# Tuning an antibody against oncomodulin

The surface this antibody covers on oncomodulin, a small calcium-binding protein, centers on a helix and the loop that follows it, with neighboring helices and another loop around the rim. The patch is acidic, and its central loop is rich in aspartate and glycine.

Target sequence: MSITDILSADDIAAALQECQDPDTFEPQKFFQTSGLSKMSASQLKDIFQFIDNDQSGYLDEDELKYFLQRFQSDARELTESETKSLMDAADNDGDGKIGADEFQEMVHS

Starting antibody Fv: VH: QVQLVQSGAEVKKPGASVKVSCKASGYTSTDARMHWVRQAPGQGLEWMGRISVRRGITKYAPRLQDRVTMTRDTSTSTVYMELSSLRSEDTAVYYCARTERGKKSGMPVWGQGTTVTVSS VL: DVVMTQSPLSLPVTLGQPASISCKSSQSLAGESRDTSLNWFQQRPGQSPRRLIYKVSNRDSGVPDRFSGSGSGTDFTLKISRVEAEDVGVYYCMQQIRTPSTFGQGTRLEIK

Co-folded model of the target and the binder:
């Protein structure tokens, strides 16, 4: 699937513009502007599978580094600080892995 | 081994605030999570929230989020839990518990507990 | 909130006999594709809780092999193959997948 099958290309562009500078990524603001926060559980599961590049069933820091690039291929990498902050927010059990349920909870929180 | 040492017992009146500290000693990593769990007399365990030690990212139990604040001081390896607008039902033993990043999940290391008594 | 319901709440056991504690969740915990963060804790009288089992079935370091965990979905079990006097205390299950993390009510194990 293409991410623009689910999210508006204009909303994606606006969300990326808001955090184009290093260390300006704020997860909840990104989810709101991109339209992710309005998605159903089923849609977020599909988006999670799209983001889960190796289909392992979870996202780790190596995959999260490229989080923005899953929405637009020429987007910047998240900084180490941003990547770790995103993991801290989402990884409820502290094992360094974000599952589909944790992703959904983070987006809808 | 990592040990968690909590501040001493507190007696408070309704409407006051309490701030409990939890200091990690021994081998520690700054990339850890600290949880707070409380236990009212004769009752079970209630999770209050967590804080990432390095970055200060918090997540609180929804029913407490308006009254609880968790902070940390990385220079002293100490985290704090502050509970405001205390009520008699907040009388409990307050525990901190630690999970290191990249270790097995759960709360493997617990502090000794801090008794907070709220009475008029 | 995910409600964790333990049974029995009181468990008198003869020394050397097996014990079994049930923990049921109000929602399926199977949504995560890796591991279910369902944990078991022991609280001895006057002490802090101690983790016994993490992610359903993994024993923590230093926990005797007479303790085992199993289960999936909504149904989880802690078993003690041969109860010893040191096992007296309250046992709690906890889920750590959905916020807030929640504990069962506790099961008080006693030697009869």
């Amino acid at each position: 699937m293409s991410i623009t099958d689910i999210l508006s290309a204009d909303d994606i562009a606006a969300a990326l513009q808001e955090c184009q500078d290093p260390d300006t990524f704020e997860p909840q603001k990104f989810f709101q502007t991109s339209g992710l926060s309005k998605m159903s559980a089923s849609q977020l599961k599909d988006i999670f599978q799209f983001i889960d590049n190796d289909q392992s069933g979870y996202l780790d820091e190596d995959e999260l580094k490229y989080f923005l690039q899953r929405f637009q291929s020429d987007a910047r990498e998240l900084t180490e600080s941003e990547t770790k902050s995103l993991m801290d927010a989402a990884d409820n059990d502290g094992d360094g892995k974000i599952g589909a349920d944790e992703f959904q909870e983070m987006v809808h929180s | 081994q990592v040990q968690l040492v909590q501040s001493g017992a507190e007696v408070k009146k309704p409407g006051a605030s309490v701030k409990v500290s939890c200091k990690a000693s021994g081998y520690t990593s700054t990339d850890a999570r600290m949880h707070w769990v409380r236990q009212a007399p004769g009752q079970g365990l209630e999770w209050m929230g967590r804080i990432s030690v390095r970055r200060g990212i918090t997540k609180y139990a929804p029913r407490l989020q308006d009254r609880v604040t968790m902070t940390r001081d990385t220079s002293t390896s100490t985290v704090y839990m502050e509970l405001s607008s205390l009520r008699s039902e907040d009388t409990a033993v307050y525990y901190c518990a630690r999970t290191e990043r990249g270790k097995k999940s759960g709360m493997p290391v617990w502090g000794q507990g801090t008794t907070v008594t709220v009475s008029s | 909130d995910v409600v964790m319901t333990q049974s029995p709440l009181s468990l008198p056991v003869t020394l050397g006999q097996p014990a079994s504690i049930s923990c049921k969740s109000s929602q399926s915990l199977a949504g995560e594709s890796r591991d279910t963060s369902l944990n078991w804790f022991q609280q001895r009288p006057g002490q802090s809780p101690r983790r016994l089992i993490y992610k359903v079935s993994n024993r923590d370091s230093g926990v005797p092999d007479r303790f085992s965990g199993s289960g999936s979905g909504t149904d989880f079990t802690l078993k003690i193959s041969r109860v010893e006097a040191e096992d007296v205390g309250v046992y709690y299950c906890m889920q750590q997948i959905r916020t807030p993390s929640t504990f069962g009510q506790g099961t008080r194990l006693e030697i009869k």

Binder residues carry the prefix H: for the heavy chain or L: for the light chain, and target residues have no prefix. Numbering runs sequentially along each chain and follows no antibody scheme. All structures and binding effects here are computed predictions, not laboratory measurements. Each step mutates the best design so far, called the reference, and is compared with it.

## H:K104G

H:K104, in CDR-H3, has no steady contact with the target. Does cutting it back to glycine raise predicted binding? It does.

The glycine only grazes D93, G94 and D95. Elsewhere, L:T99 gains a hydrogen bond to N92, and H:R33 loses its salt bridge to D88. Removing a long, idle side chain may let CDR-H3 settle more easily against the target loop. This variant becomes the reference.

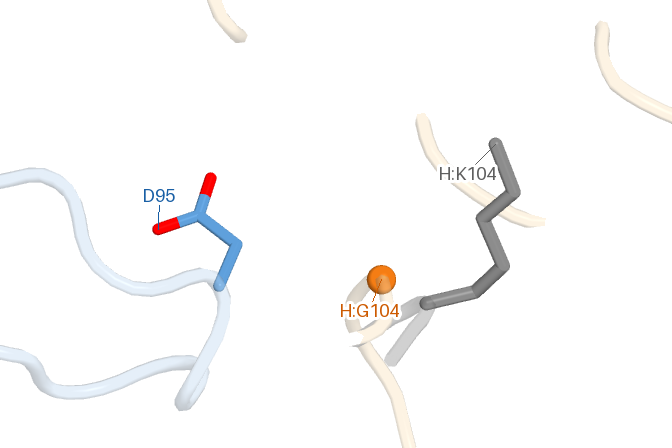
H:K104G beside D95, with the old side chain gray, the new one orange and target residues blue, as in all the close-ups. The close-ups each come from a single predicted structure, whose polar contacts are dashed; the text counts only contacts that most of the models share.

## H:R50L/L:D35K

H:R50, in CDR-H2, hydrogen-bonds to N92 and the backbone of D88 and A89. L:D35, in CDR-L1, forms a salt bridge with K97 but lies near the like-charged D95. Is it true that leucine and lysine, respectively, strengthen binding? False: predicted binding gets far weaker.

The variant cannot be placed reliably on the target. Leucine's side chain cannot make arginine's hydrogen bonds, and lysine could repel K97, so either mutation may be responsible. The reference stands.

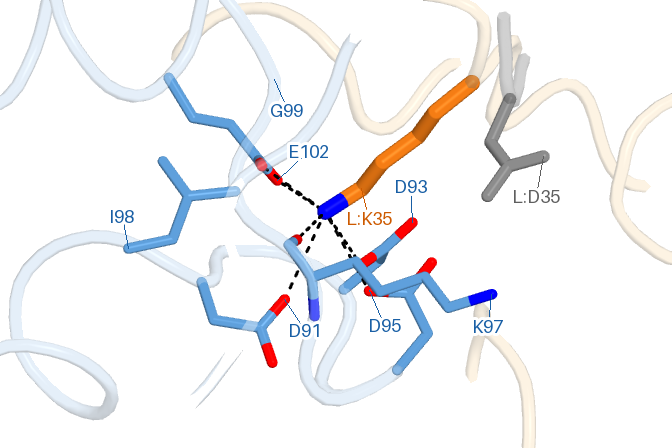
L:D35K with the target loop around D93, D95 and K97.

## H:I57R

H:I57, in CDR-H2, rests against D88 and A89 on the target helix. What is the expected effect of an arginine here? It is expected to diminish binding sharply.

No trustworthy pose emerges. A plausible reading is that this spot suits a compact nonpolar group and cannot accommodate a long charged one, even with an aspartate nearby. The isoleucine stays.

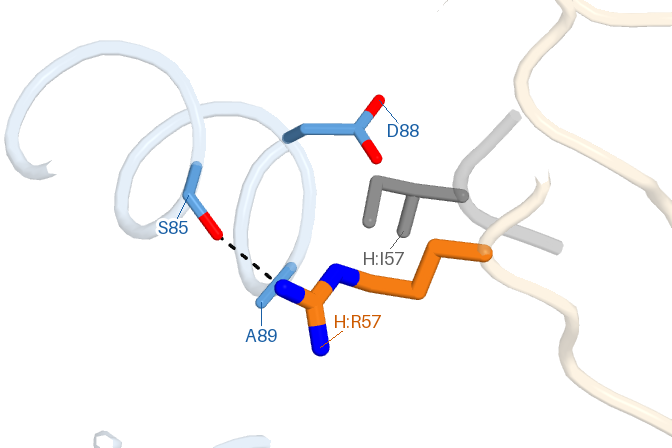
H:I57R with S85, D88 and A89.

## L:R98Q/L:T99L

In CDR-L3, L:R98 forms a salt bridge with D101. L:T99 hydrogen-bonds to N92 and E105, and also holds E105 through its own backbone. Does changing them to glutamine and leucine raise predicted binding? It doesn't; it lowers it greatly.

The modelled complex is too uncertain to show new contacts. Both a charge and a hydroxyl are gone, and this step cannot divide the blame between them. Neither mutation is kept.

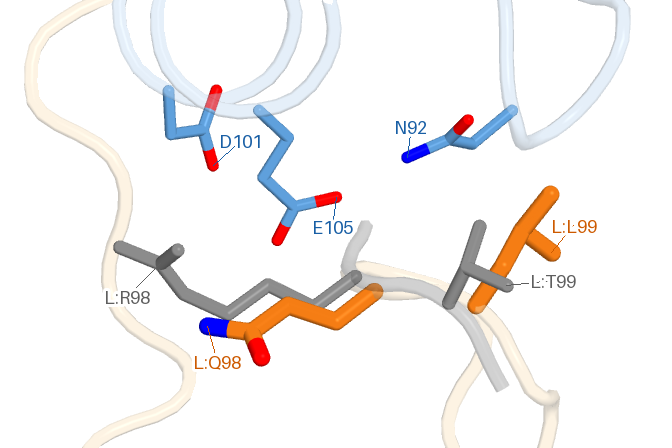
L:R98Q/L:T99L with N92, D101 and E105.

## H:R33F/L:T99L

H:R33, in CDR-H1, hydrogen-bonds to the backbone of D91 and N92, while L:T99 engages N92 and E105. True or false: phenylalanine and leucine in their places strengthen binding? False; modelled binding is much weaker.

H:F33 lies against D88 and G94. L:L99 touches N92 and E105 but retains only the backbone hydrogen bond to E105. H:R50 loses its bonds to A89 and N92, and H:K59 its salt bridge to E105, although L:R34 gains bridges to D93 and D95. The frayed network around N92 and E105 may explain the drop, but this pair alone isolates neither mutation. The reference is unchanged.

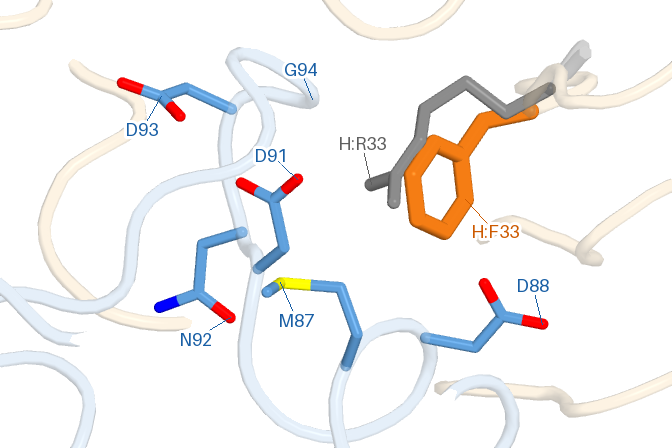
H:R33F with D88, D91, N92 and G94.

## L:G31R

L:G31, in CDR-L1, makes no consistent contact with the target. What should we expect from an arginine? It is expected to enhance binding.

L:R31 forms salt bridges with D93, D95 and E102, and nearby L:R34 gains bridges to D91 and D93. A few contacts elsewhere fade, including that of H:S105 with D93. The likely benefit is a positive charge that reaches a cluster of carboxylates from a previously unused position. The mutation joins the reference.

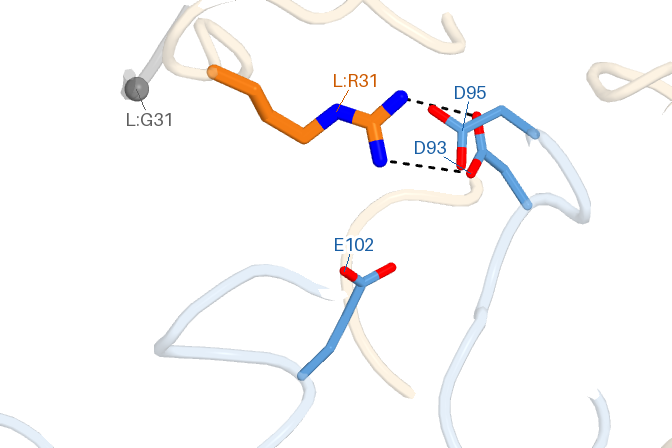
L:G31R with D93, D95 and E102, the old binder laid onto the new pose.

## H:I57V

In the current reference, H:I57 sits against S85, D88 and A89. Does trimming it to valine raise predicted binding? It does.

Valine touches the same residues, so the contacts do not explain the gain. A smaller branched side chain may fit the helix more comfortably, which would agree with arginine's poor showing. H:V57 is carried forward.

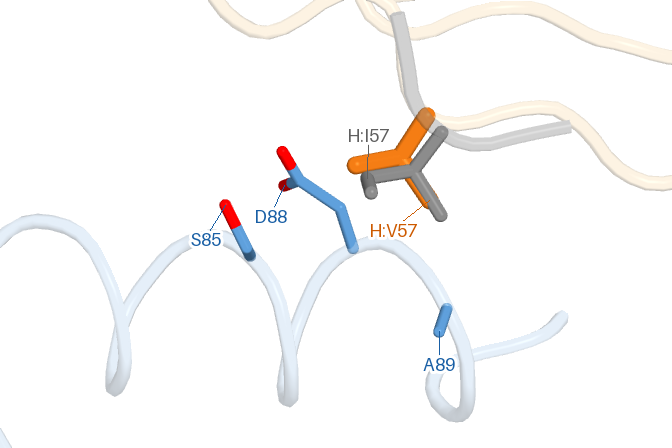
H:I57V with S85, D88 and A89.

## L:R34D

L:R34, in CDR-L1, forms salt bridges with D93, D95 and E102, leans on Y58 and K97, and hydrogen-bonds to the K97 backbone. Is it true that aspartate here strengthens binding? False: computed binding falls steeply.

L:D34 faces D93 and D95 with a like charge. L:R31 loses its bridge to D95, and the backbone hydrogen bonds from H:G104 to G94 and H:S105 to D93 disappear. Reversing the charge probably turns attraction into repulsion and loosens the neighbors too. The reference keeps its arginine.

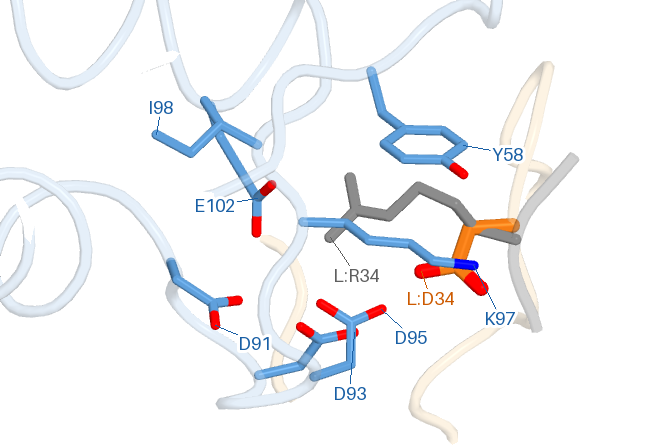
L:R34D with Y58, D93, D95, K97 and E102.

## H:R55Q

H:R55, in CDR-H2, lies along K84 and S85 and forms a salt bridge with D88. What is the expected effect of glutamine? It is expected to leave binding about the same.

H:Q55 still touches K84, and hydrogen-bonds to S85 and to both the side chain and backbone of S81. H:R101 also gains a bond to the K84 backbone. These neutral contacts seem to offset the lost salt bridge. With no clear gain, the reference stays.

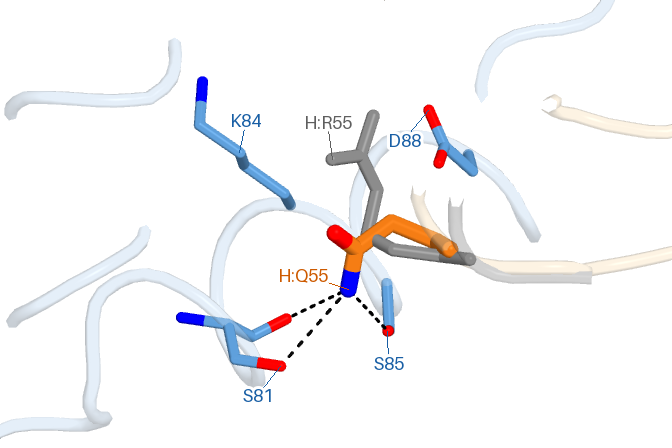
H:R55Q with S81, K84, S85 and D88.

## H:R55K

Lysine preserves the charge of H:R55, which pairs with D88 and rests on K84 and S85. Does this swap raise predicted binding? It doesn't; it lowers it by a wide margin.

H:K55 makes only a hydrogen bond to S81. H:R54 now presses against the like-charged K84, while H:R33 gains a bridge to D91. Since neutral glutamine is tolerated, close contact along the helix appears to matter more here than charge. The mutation is dropped.

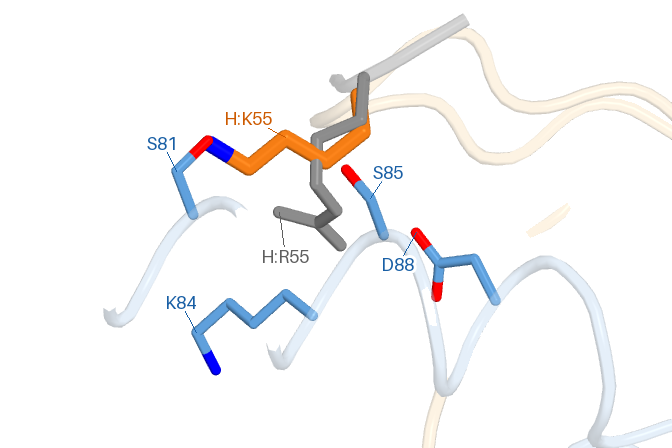
H:R55K with S81, K84, S85 and D88.

## L:T99L

This time L:T99, hydrogen-bonded to N92 and E105, changes alone. True or false: leucine strengthens binding? False; predicted binding gets weaker.

Only its backbone bond to E105 survives. H:R50 also loses its bond to N92, and H:K59 gives up its bridge to E105 while gaining contact with A89. The threonine hydroxyl seems to organize a polar network shared by both chains, so its loss may also contribute to the earlier results with this leucine. The threonine stays.

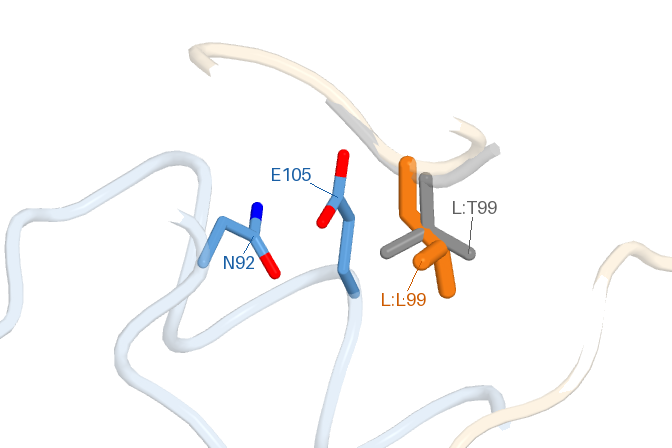
L:T99L with N92 and E105.

## H:R55N/L:T99K

H:R55 contacts K84, S85 and D88, and L:T99 bonds to N92 and E105. What should asparagine and lysine, respectively, do to binding? They are expected to diminish it severely.

There is no dependable pose to inspect. Asparagine may be too short to copy glutamine's contacts, and lysine too long for threonine's niche, but their effects cannot be separated. The reference holds.

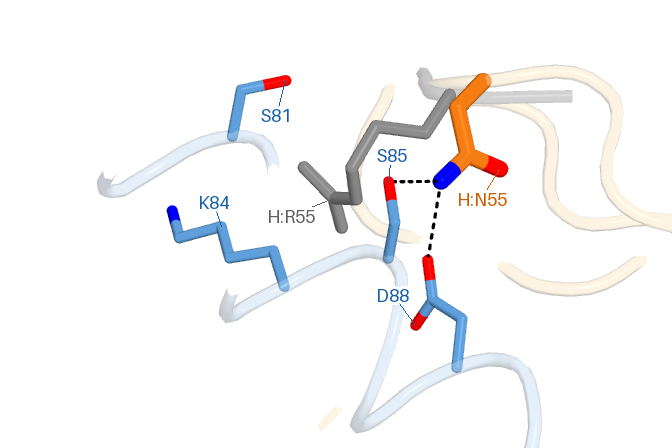
H:R55N with S81, K84, S85 and D88.

## H:R33F/H:R55Q

H:R33 now hydrogen-bonds to the D91 backbone and touches G94, while H:R55 lies on K84 and S85 and pairs with D88. Does replacing them with phenylalanine and glutamine raise predicted binding? It does.

H:F33 packs against D88 and G94. H:Q55 hydrogen-bonds to S81 and S85 and runs along K84, S85 and D88. A salt bridge to E61 passes from H:R101 to H:R54, and H:D31 comes near the like-charged D88.

Because H:R55Q alone is flat against the same reference, the gain points to phenylalanine, at least in glutamine's company. Its ring may suit the exposed backbone at G94. It is never tried alone, and its poor result with L:T99L shows that context matters. Both mutations enter the reference.

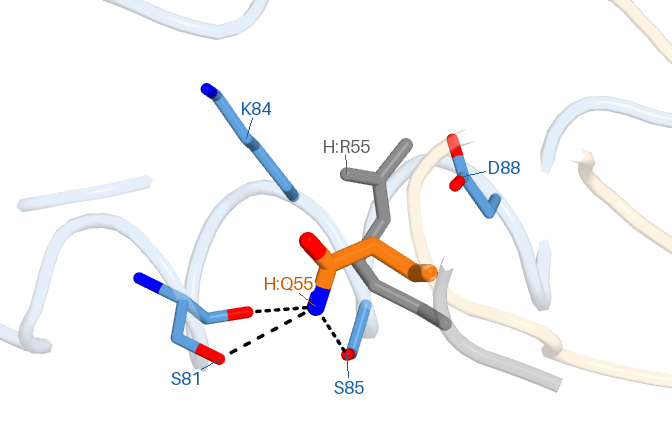
H:R55Q with S81, K84, S85 and D88.

## L:E32R

L:E32, in CDR-L1, has no stable target contact. Is it true that arginine here strengthens binding? False; modelled binding is essentially unchanged.

L:R32 hydrogen-bonds to the Q55 backbone and touches G57, and L:S33 picks up S56 and Y58. Meanwhile, H:R50 trades its bonds to A89 and N92 for one to the D91 backbone, and L:S37 loses its bond to D93. The new charge finds no salt bridge, and gains and losses apparently cancel. The mutation is not kept.

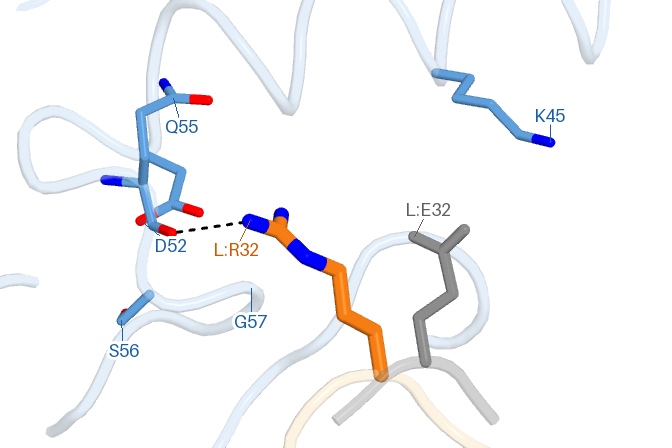
L:E32R with the target's Q55, S56 and G57.

## The design with H:R33F/H:R55Q/H:I57V/H:K104G/L:G31R

The best design in the series carries these five mutations and is predicted to bind far better than the start, with a confidently modelled interface.

Final sequence: VH: QVQLVQSGAEVKKPGASVKVSCKASGYTSTDAFMHWVRQAPGQGLEWMGRISVRQGVTKYAPRLQDRVTMTRDTSTSTVYMELSSLRSEDTAVYYCARTERGKGSGMPVWGQGTTVTVSS VL: DVVMTQSPLSLPVTLGQPASISCKSSQSLARESRDTSLNWFQQRPGQSPRRLIYKVSNRDSGVPDRFSGSGSGTDFTLKISRVEAEDVGVYYCMQQIRTPSTFGQGTRLEIK

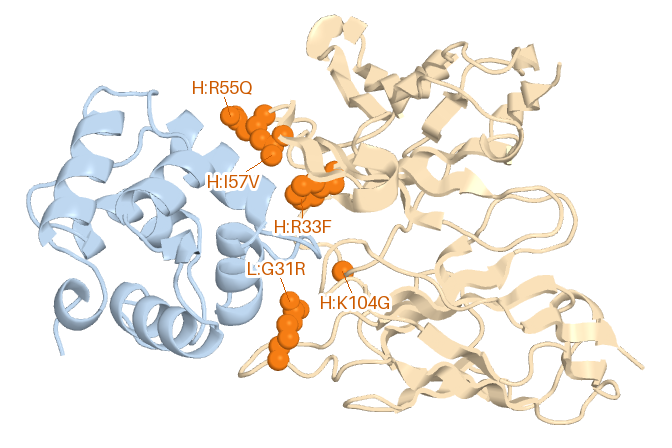
The whole final complex, with the target pale blue, the binder pale orange and side chains that differ from the start as orange spheres.

## What oncomodulin wants from a binder

At the acidic cluster of D93, D95 and E102, the predictions favor long positive side chains, supplied by L:R31 and L:R34. Around N92 and E105 they favor the small hydroxyl-bearing L:T99, in a network with H:R50 and H:K59, though neither of those is changed on its own.

Along the helix and at G94, fit seems to count for more than charge. The preferred residues are the compact nonpolar H:V57, the aromatic H:F33 together with the hydrogen-bonding H:Q55, and H:G104 where CDR-H3 passes the target loop.

The predictions argue against an acid in place of L:R34, leucine in place of L:T99, and the mutations H:I57R and H:R55K. Even on this acidic surface, added positive charge appears to help only where it can reach a carboxylate without spoiling the fit.